The target was a protein containing a transthyretin/hydroxyisourate hydrolase domain, and the sequence used may represent just one domain of it. The site was a stretch of β-sheet around the strand nearest the C-terminus, together with the adjoining loops.

Target sequence: MKLVVSVMDGTNGQPADGLSVRLEQFGLDGWRRIWKGITGEDGRSGCAVSPGEIDGFSRLTLETDRYFATLGLRPFYSHITVELSGGEPHDRQELSVVLTPHGYVVCGAG

The starting design was a 77-residue minibinder that laid its first strand alongside that target strand and its second helix across the sheet.

Starting sequence: GRRYVFIKMGFDPEFFKDERGKVDIDFPDPNRTFEDPSDEELREIIRFFEKLLENVDPKYPDVISFLRHALELLRRL

All structures and binding effects here were model predictions, and experiments might show something different. Each variant was built on the best design so far, called the reference, and compared with it.

With Arg3Pro applied, binding was predicted to be enhanced. This binder loop residue only grazed the target, at Gly108 before and Gly110 after, but the pose shifted. The backbone hydrogen bond of binder Phe6 moved from target Val106 to Gly108, and that of binder Tyr4 from Gly108 to Gly110. The gain probably came from this new strand register, and the variant became the reference.

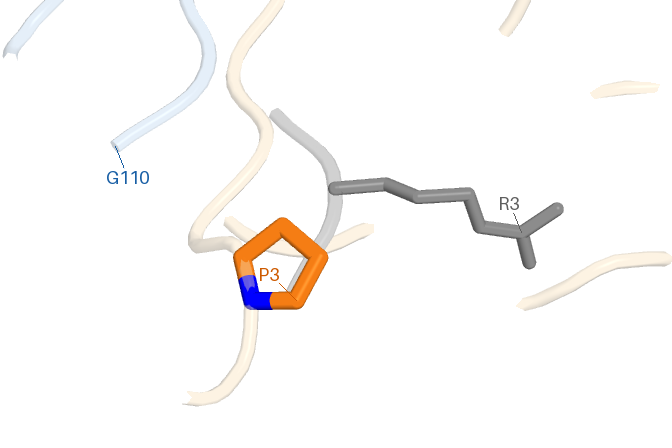
Arg3Pro near target Gly110, with the old binder laid onto the new pose; in all close-ups the old side chain is gray, the new one orange and the target's residues blue. Each close-up shows one of several predicted models, with close polar atoms joined by dashes; the description keeps to bonds found in a majority of the models.

The computed effect of Phe6Asn + Phe15Tyr + Leu77Met on binding was negative. On the binder's first strand, Phe6 had lain against target Val82, Leu84 and Leu95, whereas the small, polar Asn6 kept only the backbone bond to Gly108. Tyr15 and Met77 retained their predecessors' contacts, so uncovering that hydrophobic patch was the likeliest cost.

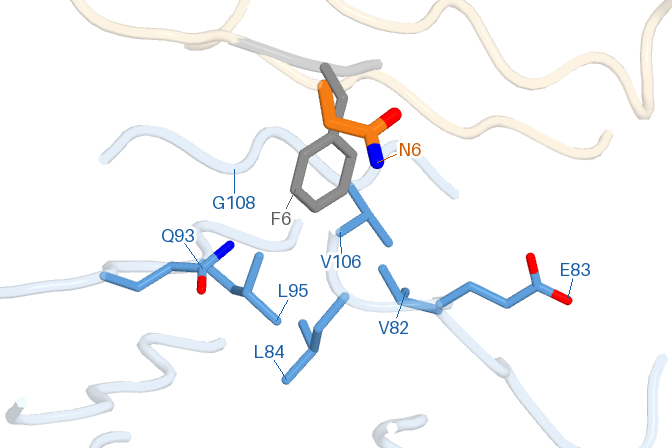
Phe6Asn with target Val82, Leu84, Leu95 and Gly108.

According to the structural model, Lys8Leu + Met9Ile + Phe49Leu greatly decreased binding. Binder Lys8 had donated a hydrogen bond to the backbone of target Thr81, which leucine's side chain could not do, and Leu8 rested on target Tyr104 and Val106 instead. Ile9 still reached target Val105, but Leu49 in the first helix did not. Either loss could have mattered.

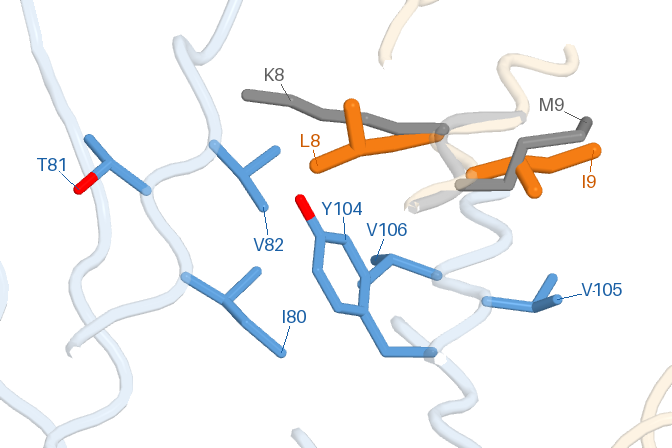
Lys8Leu + Met9Ile with target Thr81, Tyr104, Val105 and Val106.

Phe6Gly + Val63Thr + Phe66Met was predicted to make the design bind far worse. Gly6 had no side chain to cover the hydrophobic patch. In the second helix, Thr63 drew back from target His102, and Met66 kept Val98, Thr100 and Gly103 but lost Tyr104 and a backbone bond to target Gly10. Both strand and helix gave up contact, and the blame could not be divided.

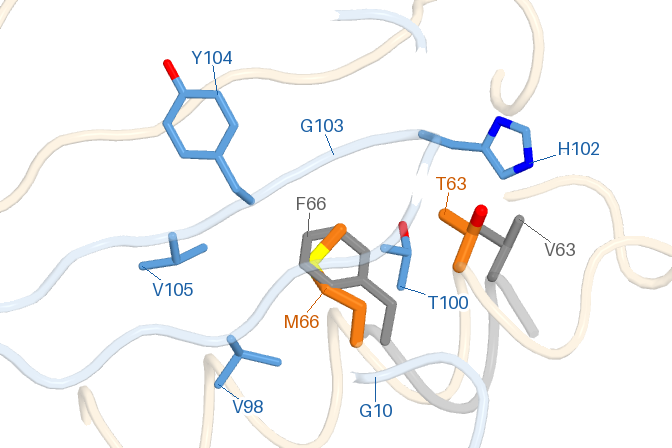
Val63Thr + Phe66Met with target Val98, Thr100, His102, Gly103 and Tyr104.

Tyr4Gly + Phe6Arg + Leu74Ala was modelled to bind more strongly than the reference. The long stem of Arg6 still covered target Leu84 and Leu95, while its polar tip added a hydrogen bond to the backbone of Glu83. Gly4 kept the backbone bond to target Gly110, and Leu74 had offered little contact to lose. Binder Phe11, Pro13 and Pro30 also engaged the target's Phe76 and Tyr77 loop. Arg6 was a plausible contributor, though not isolated, and all three edits were carried forward.

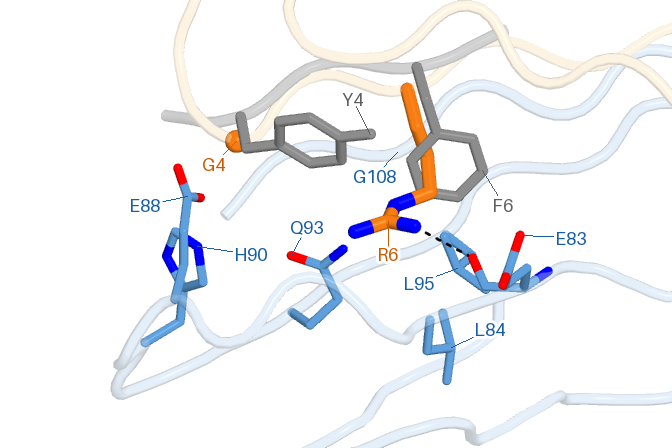
Tyr4Gly + Phe6Arg with target Glu83, Leu84, Leu95 and Gly108.

Lys8Ile was scored by prediction as a probable large impairment. Ile8 kept the backbone pairing with target Val106 and touched Val82, but the bond to Thr81 vanished, and binder Arg6 came off Leu84 and Leu95. This lone edit suggested that the lysine's reach and polar end helped seat the strand.

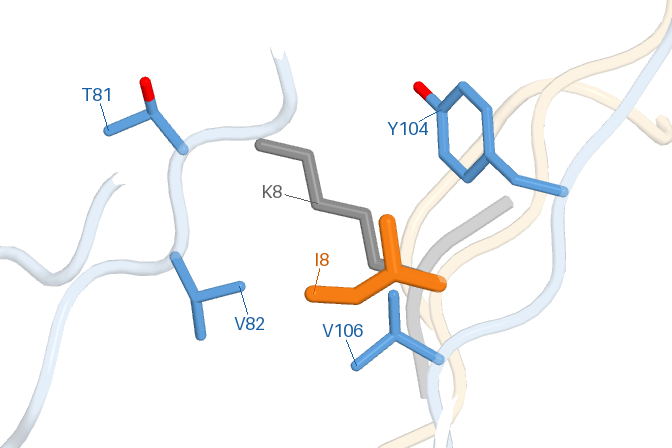
Lys8Ile with target Thr81, Val82, Tyr104 and Val106.

With Asp12Glu + Asn31Glu + Ser65Asn applied, predicted binding was sharply reduced. In the binder loop after the first strand, Glu12 added a hydrogen bond to target His102, while position 31 stayed clear of the target. Asn65 lost the serine's bond to the backbone of target Gly10, and binder contacts with Leu95, Phe76 and Tyr77 dropped away elsewhere. No single cause was evident.

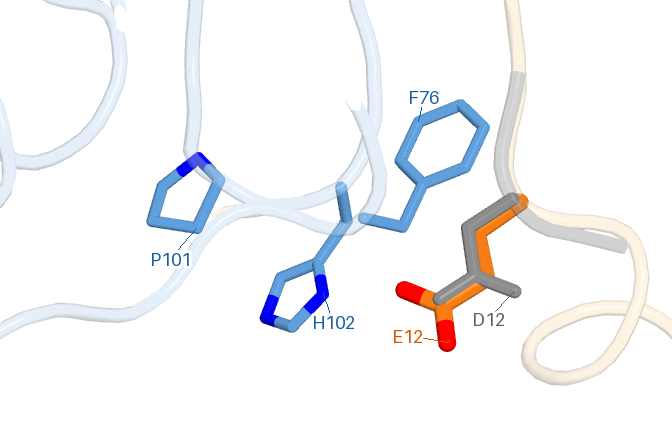
Asp12Glu with target Phe76, Pro101 and His102.

The computed effect of Asp12Glu alone was roughly neutral. The longer side chain again bonded to target His102, but binder Phe11 and Pro30 lost contacts with target Tyr77, perhaps cancelling the benefit. The edit was not kept.

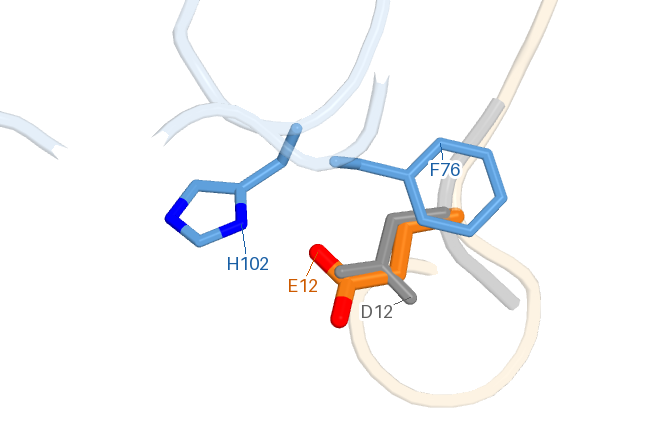
Asp12Glu with target Phe76 and His102.

In the structural model, Val5Arg + Ser65Asn + Phe66Gly greatly decreased binding. The ring of binder Phe66 had spanned target Val98, Thr100 and Gly103 through Val105, and glycine left that surface largely bare, besides being a poor helix former. Asn65 again lacked the bond to target Gly10, and position 5 only brushed Gly108 either way. The missing ring was the most visible loss.

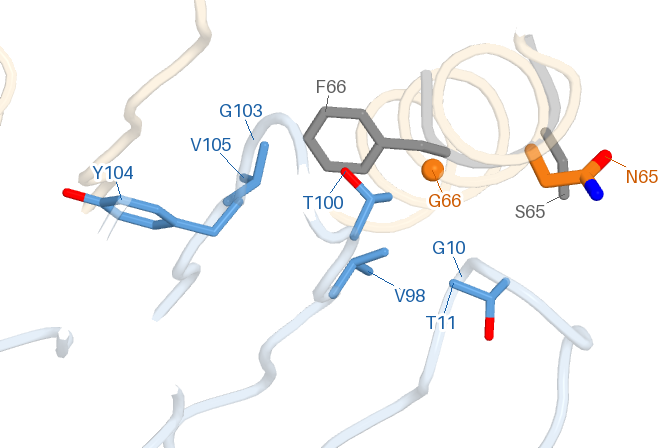
Ser65Asn + Phe66Gly with target Gly10, Val98, Thr100, Tyr104 and Val105.

Lys8Ile + Asn31Glu + Phe66Gly was expected to make the design bind far worse. The model could not place this binder reliably, so its contacts could not be interpreted. It lacked both the lysine that had reached target Thr81 and the ring that had covered the sheet.

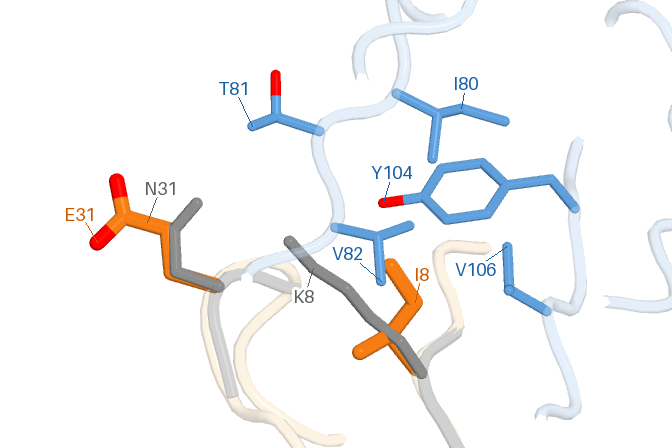
Lys8Ile + Asn31Glu with target Thr81, Val82, Tyr104 and Val106.

Lys8Ile + Asp12Glu + Phe66Gly was modelled to bind much more weakly than the reference. Its placement was also uncertain. Since Glu12 had been tolerated alone, the shared edits at binder positions 8 and 66 were the likely cause.

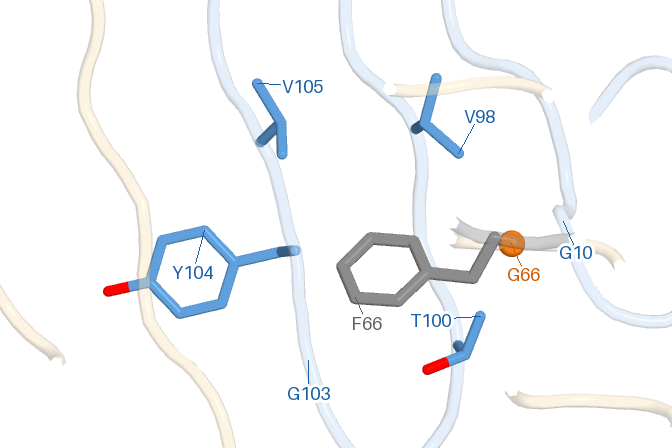
Phe66Gly with target Val98, Thr100, Gly103, Tyr104 and Val105.

Asn31Glu came out of the prediction as a probable wash and was not kept. Neither side chain made lasting contact with the target. With Glu12 and Glu31 each harmless alone, the earlier drop with Asp12Glu + Asn31Glu + Ser65Asn pointed to Asn65 or to the combination.

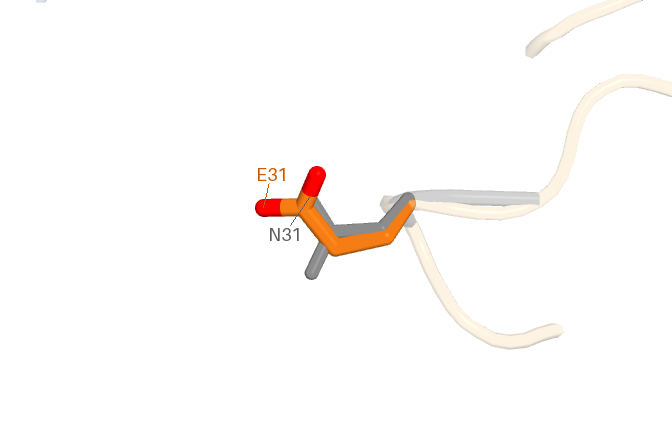
Asn31Glu, with no target residue close enough to be drawn.

With Gly10Ile + Leu73Asn + Leu77Phe applied, binding was predicted to be reduced. Binder Ile10 gained contact with target Phe76 and Tyr77, and Phe77 at the binder's C-terminus extended to Gly108 and Ala109. However, the polar Asn73 only skimmed target Ser96, Val98 and Cys107, where leucine had sat closely, and binder Phe11 and Pro30 lost Tyr77. The added bulk apparently did not compensate, and Ile10 may have crowded its neighbors.

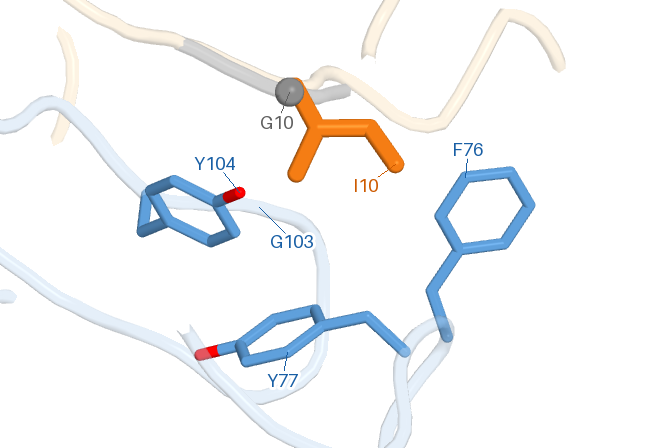
Gly10Ile with target Phe76, Tyr77, Gly103 and Tyr104.

The computed effect of Asp12Glu + Ser65Asn + His69Ile on binding was positive. Glu12 made its bond to target His102, and Asn65 again gave up the bond to target Gly10. In the second helix, Ile69 lost the histidine's contact with target Met8 but stayed on Val98, a natural partner for an aliphatic side chain. The other two edits had fared poorly alongside Asn31Glu, which hinted that Ile69 helped, although it was never tested alone. This variant became the reference.

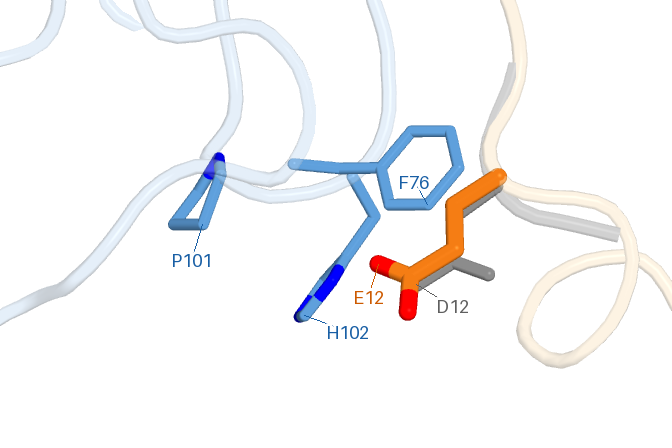
Asp12Glu with target Phe76, Pro101 and His102.

According to the structural model, Lys8Ile on this new reference greatly decreased binding. Here Lys8 had formed a salt bridge with target Glu83 as well as the bond to Thr81. Isoleucine lost both, and its contacts with target Val82 and Val106 seemed a poor exchange. Binder Arg6 again left Leu84 and Leu95.

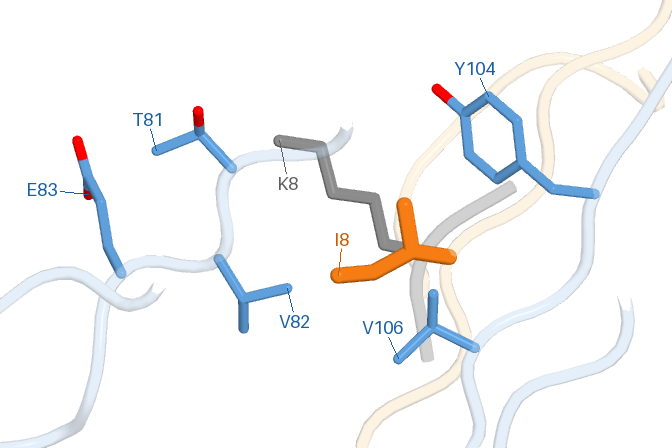
Lys8Ile with target Thr81, Val82, Glu83 and Val106.

Val5Arg was predicted to make the design bind far worse. Both side chains merely grazed target Gly108, so direct contact did not explain the result. Nearby, binder Arg6 lost Leu84 and Leu95, and Lys8 lost its salt bridge. Valine favors β-strands and may have held these neighbors in position.

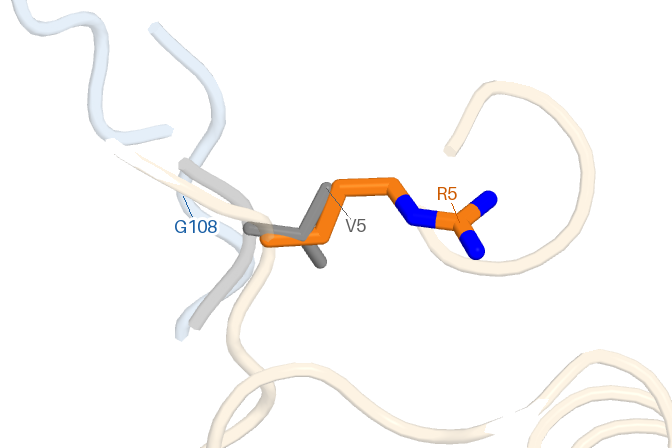
Val5Arg with target Gly108.

Phe66Ala was modelled to bind much more weakly than the reference. Ala66 kept only faint contact with target Val98 and Thr100, and lost Gly103 through Val105. Because alanine suits helices well, this lone edit suggested that the missing ring, rather than glycine's flexibility alone, had hurt the Phe66Gly variants.

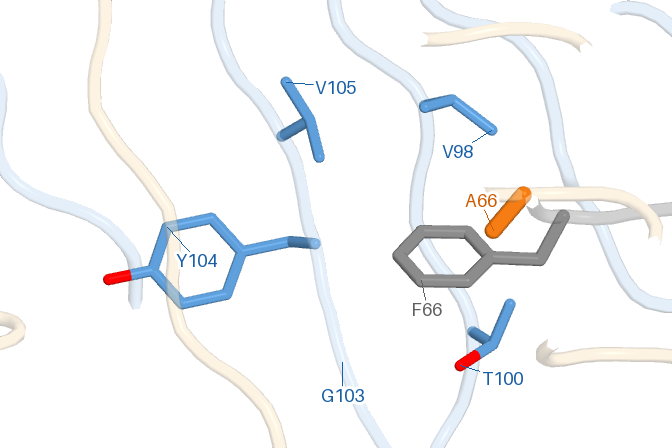
Phe66Ala with target Val98, Thr100, Gly103, Tyr104 and Val105.

For Asn31Glu + Arg43Glu + Phe66Gly, the prediction was a probable large impairment. This time Glu31 reached target Tyr77 and hydrogen-bonded to Tyr104, while position 43 in the first helix stayed away from the target. The new contacts apparently could not offset the surface vacated by Phe66, and binder Arg6 and Lys8 lost contacts too.

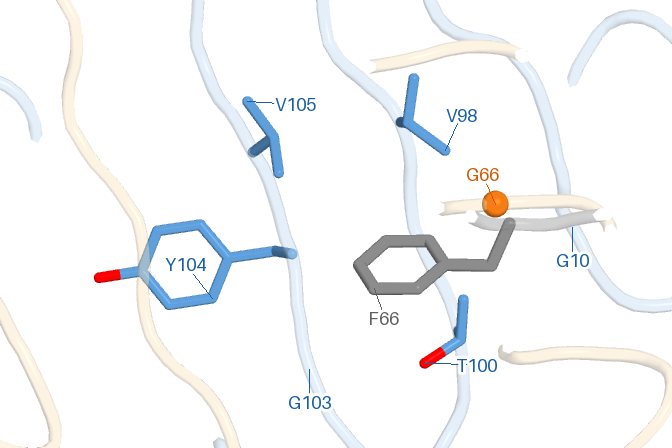
Phe66Gly with target Val98, Thr100, Gly103, Tyr104 and Val105.

With Ile7Val + Lys8Ile + Phe66Gly applied, predicted binding was sharply reduced. Val7 in the first strand sat closer to target Cys107, but Ile8 lost Thr81 and Glu83, and Gly66 uncovered the sheet. Those familiar losses probably masked any effect of Val7.

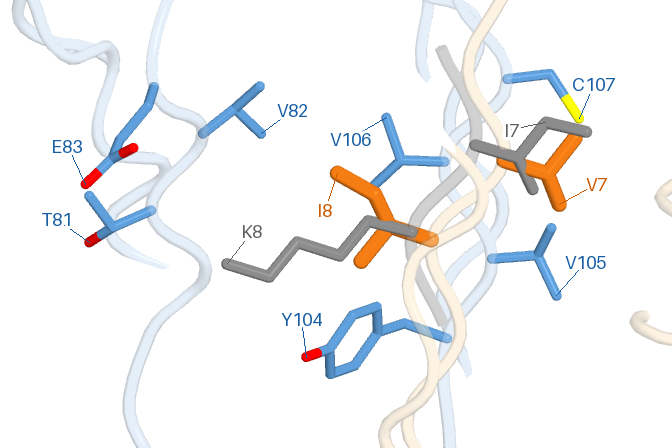
Ile7Val + Lys8Ile with target Thr81, Val82, Glu83, Val106 and Cys107.

The best design overall carried Arg3Pro + Tyr4Gly + Phe6Arg + Asp12Glu + Ser65Asn + His69Ile + Leu74Ala. It was predicted to bind far better than the start, with a confidently modelled interface.

Final sequence: GRPGVRIKMGFEPEFFKDERGKVDIDFPDPNRTFEDPSDEELREIIRFFEKLLENVDPKYPDVINFLRIALELARRL

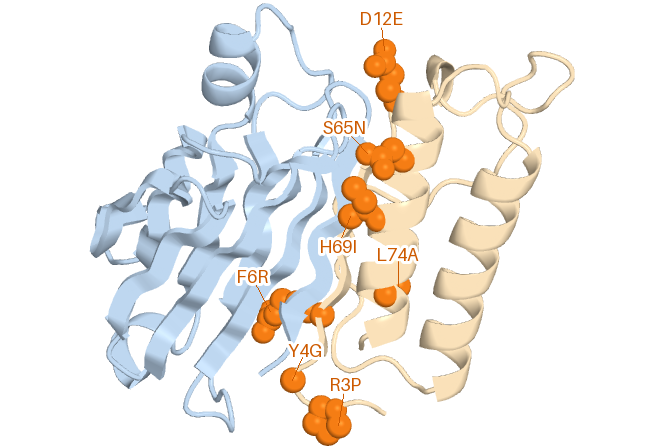
The final complex, with the target pale blue, the binder pale orange and the side chains that differ from the start as orange spheres.

The predictions favored a binder strand in the register that came with Pro3, pairing the backbone at positions 4, 6, 8, 10 and 12 with target Gly110, Gly108, Val106, Tyr104 and His102. Single edits gave the clearest support to three side chains: strand-forming Val5, long and positively charged Lys8 for target Thr81 and Glu83, and a large aromatic at 66 over target Val98, Thr100 and Gly103 through Val105. Combined edits gave weaker support to a side chain at 6 long enough to cover target Leu84 and Leu95, with arginine also reaching the Glu83 backbone, and to hydrophobic residues at 49, 69 and 73 facing target Val105, Val98 and Cys107. Either acidic residue served at 12, and position 31 tolerated glutamate. The predictions argued against arginine at 5, aliphatic replacements at 8 and small residues at 66, and more tentatively against short side chains at 6 or a polar one at 73.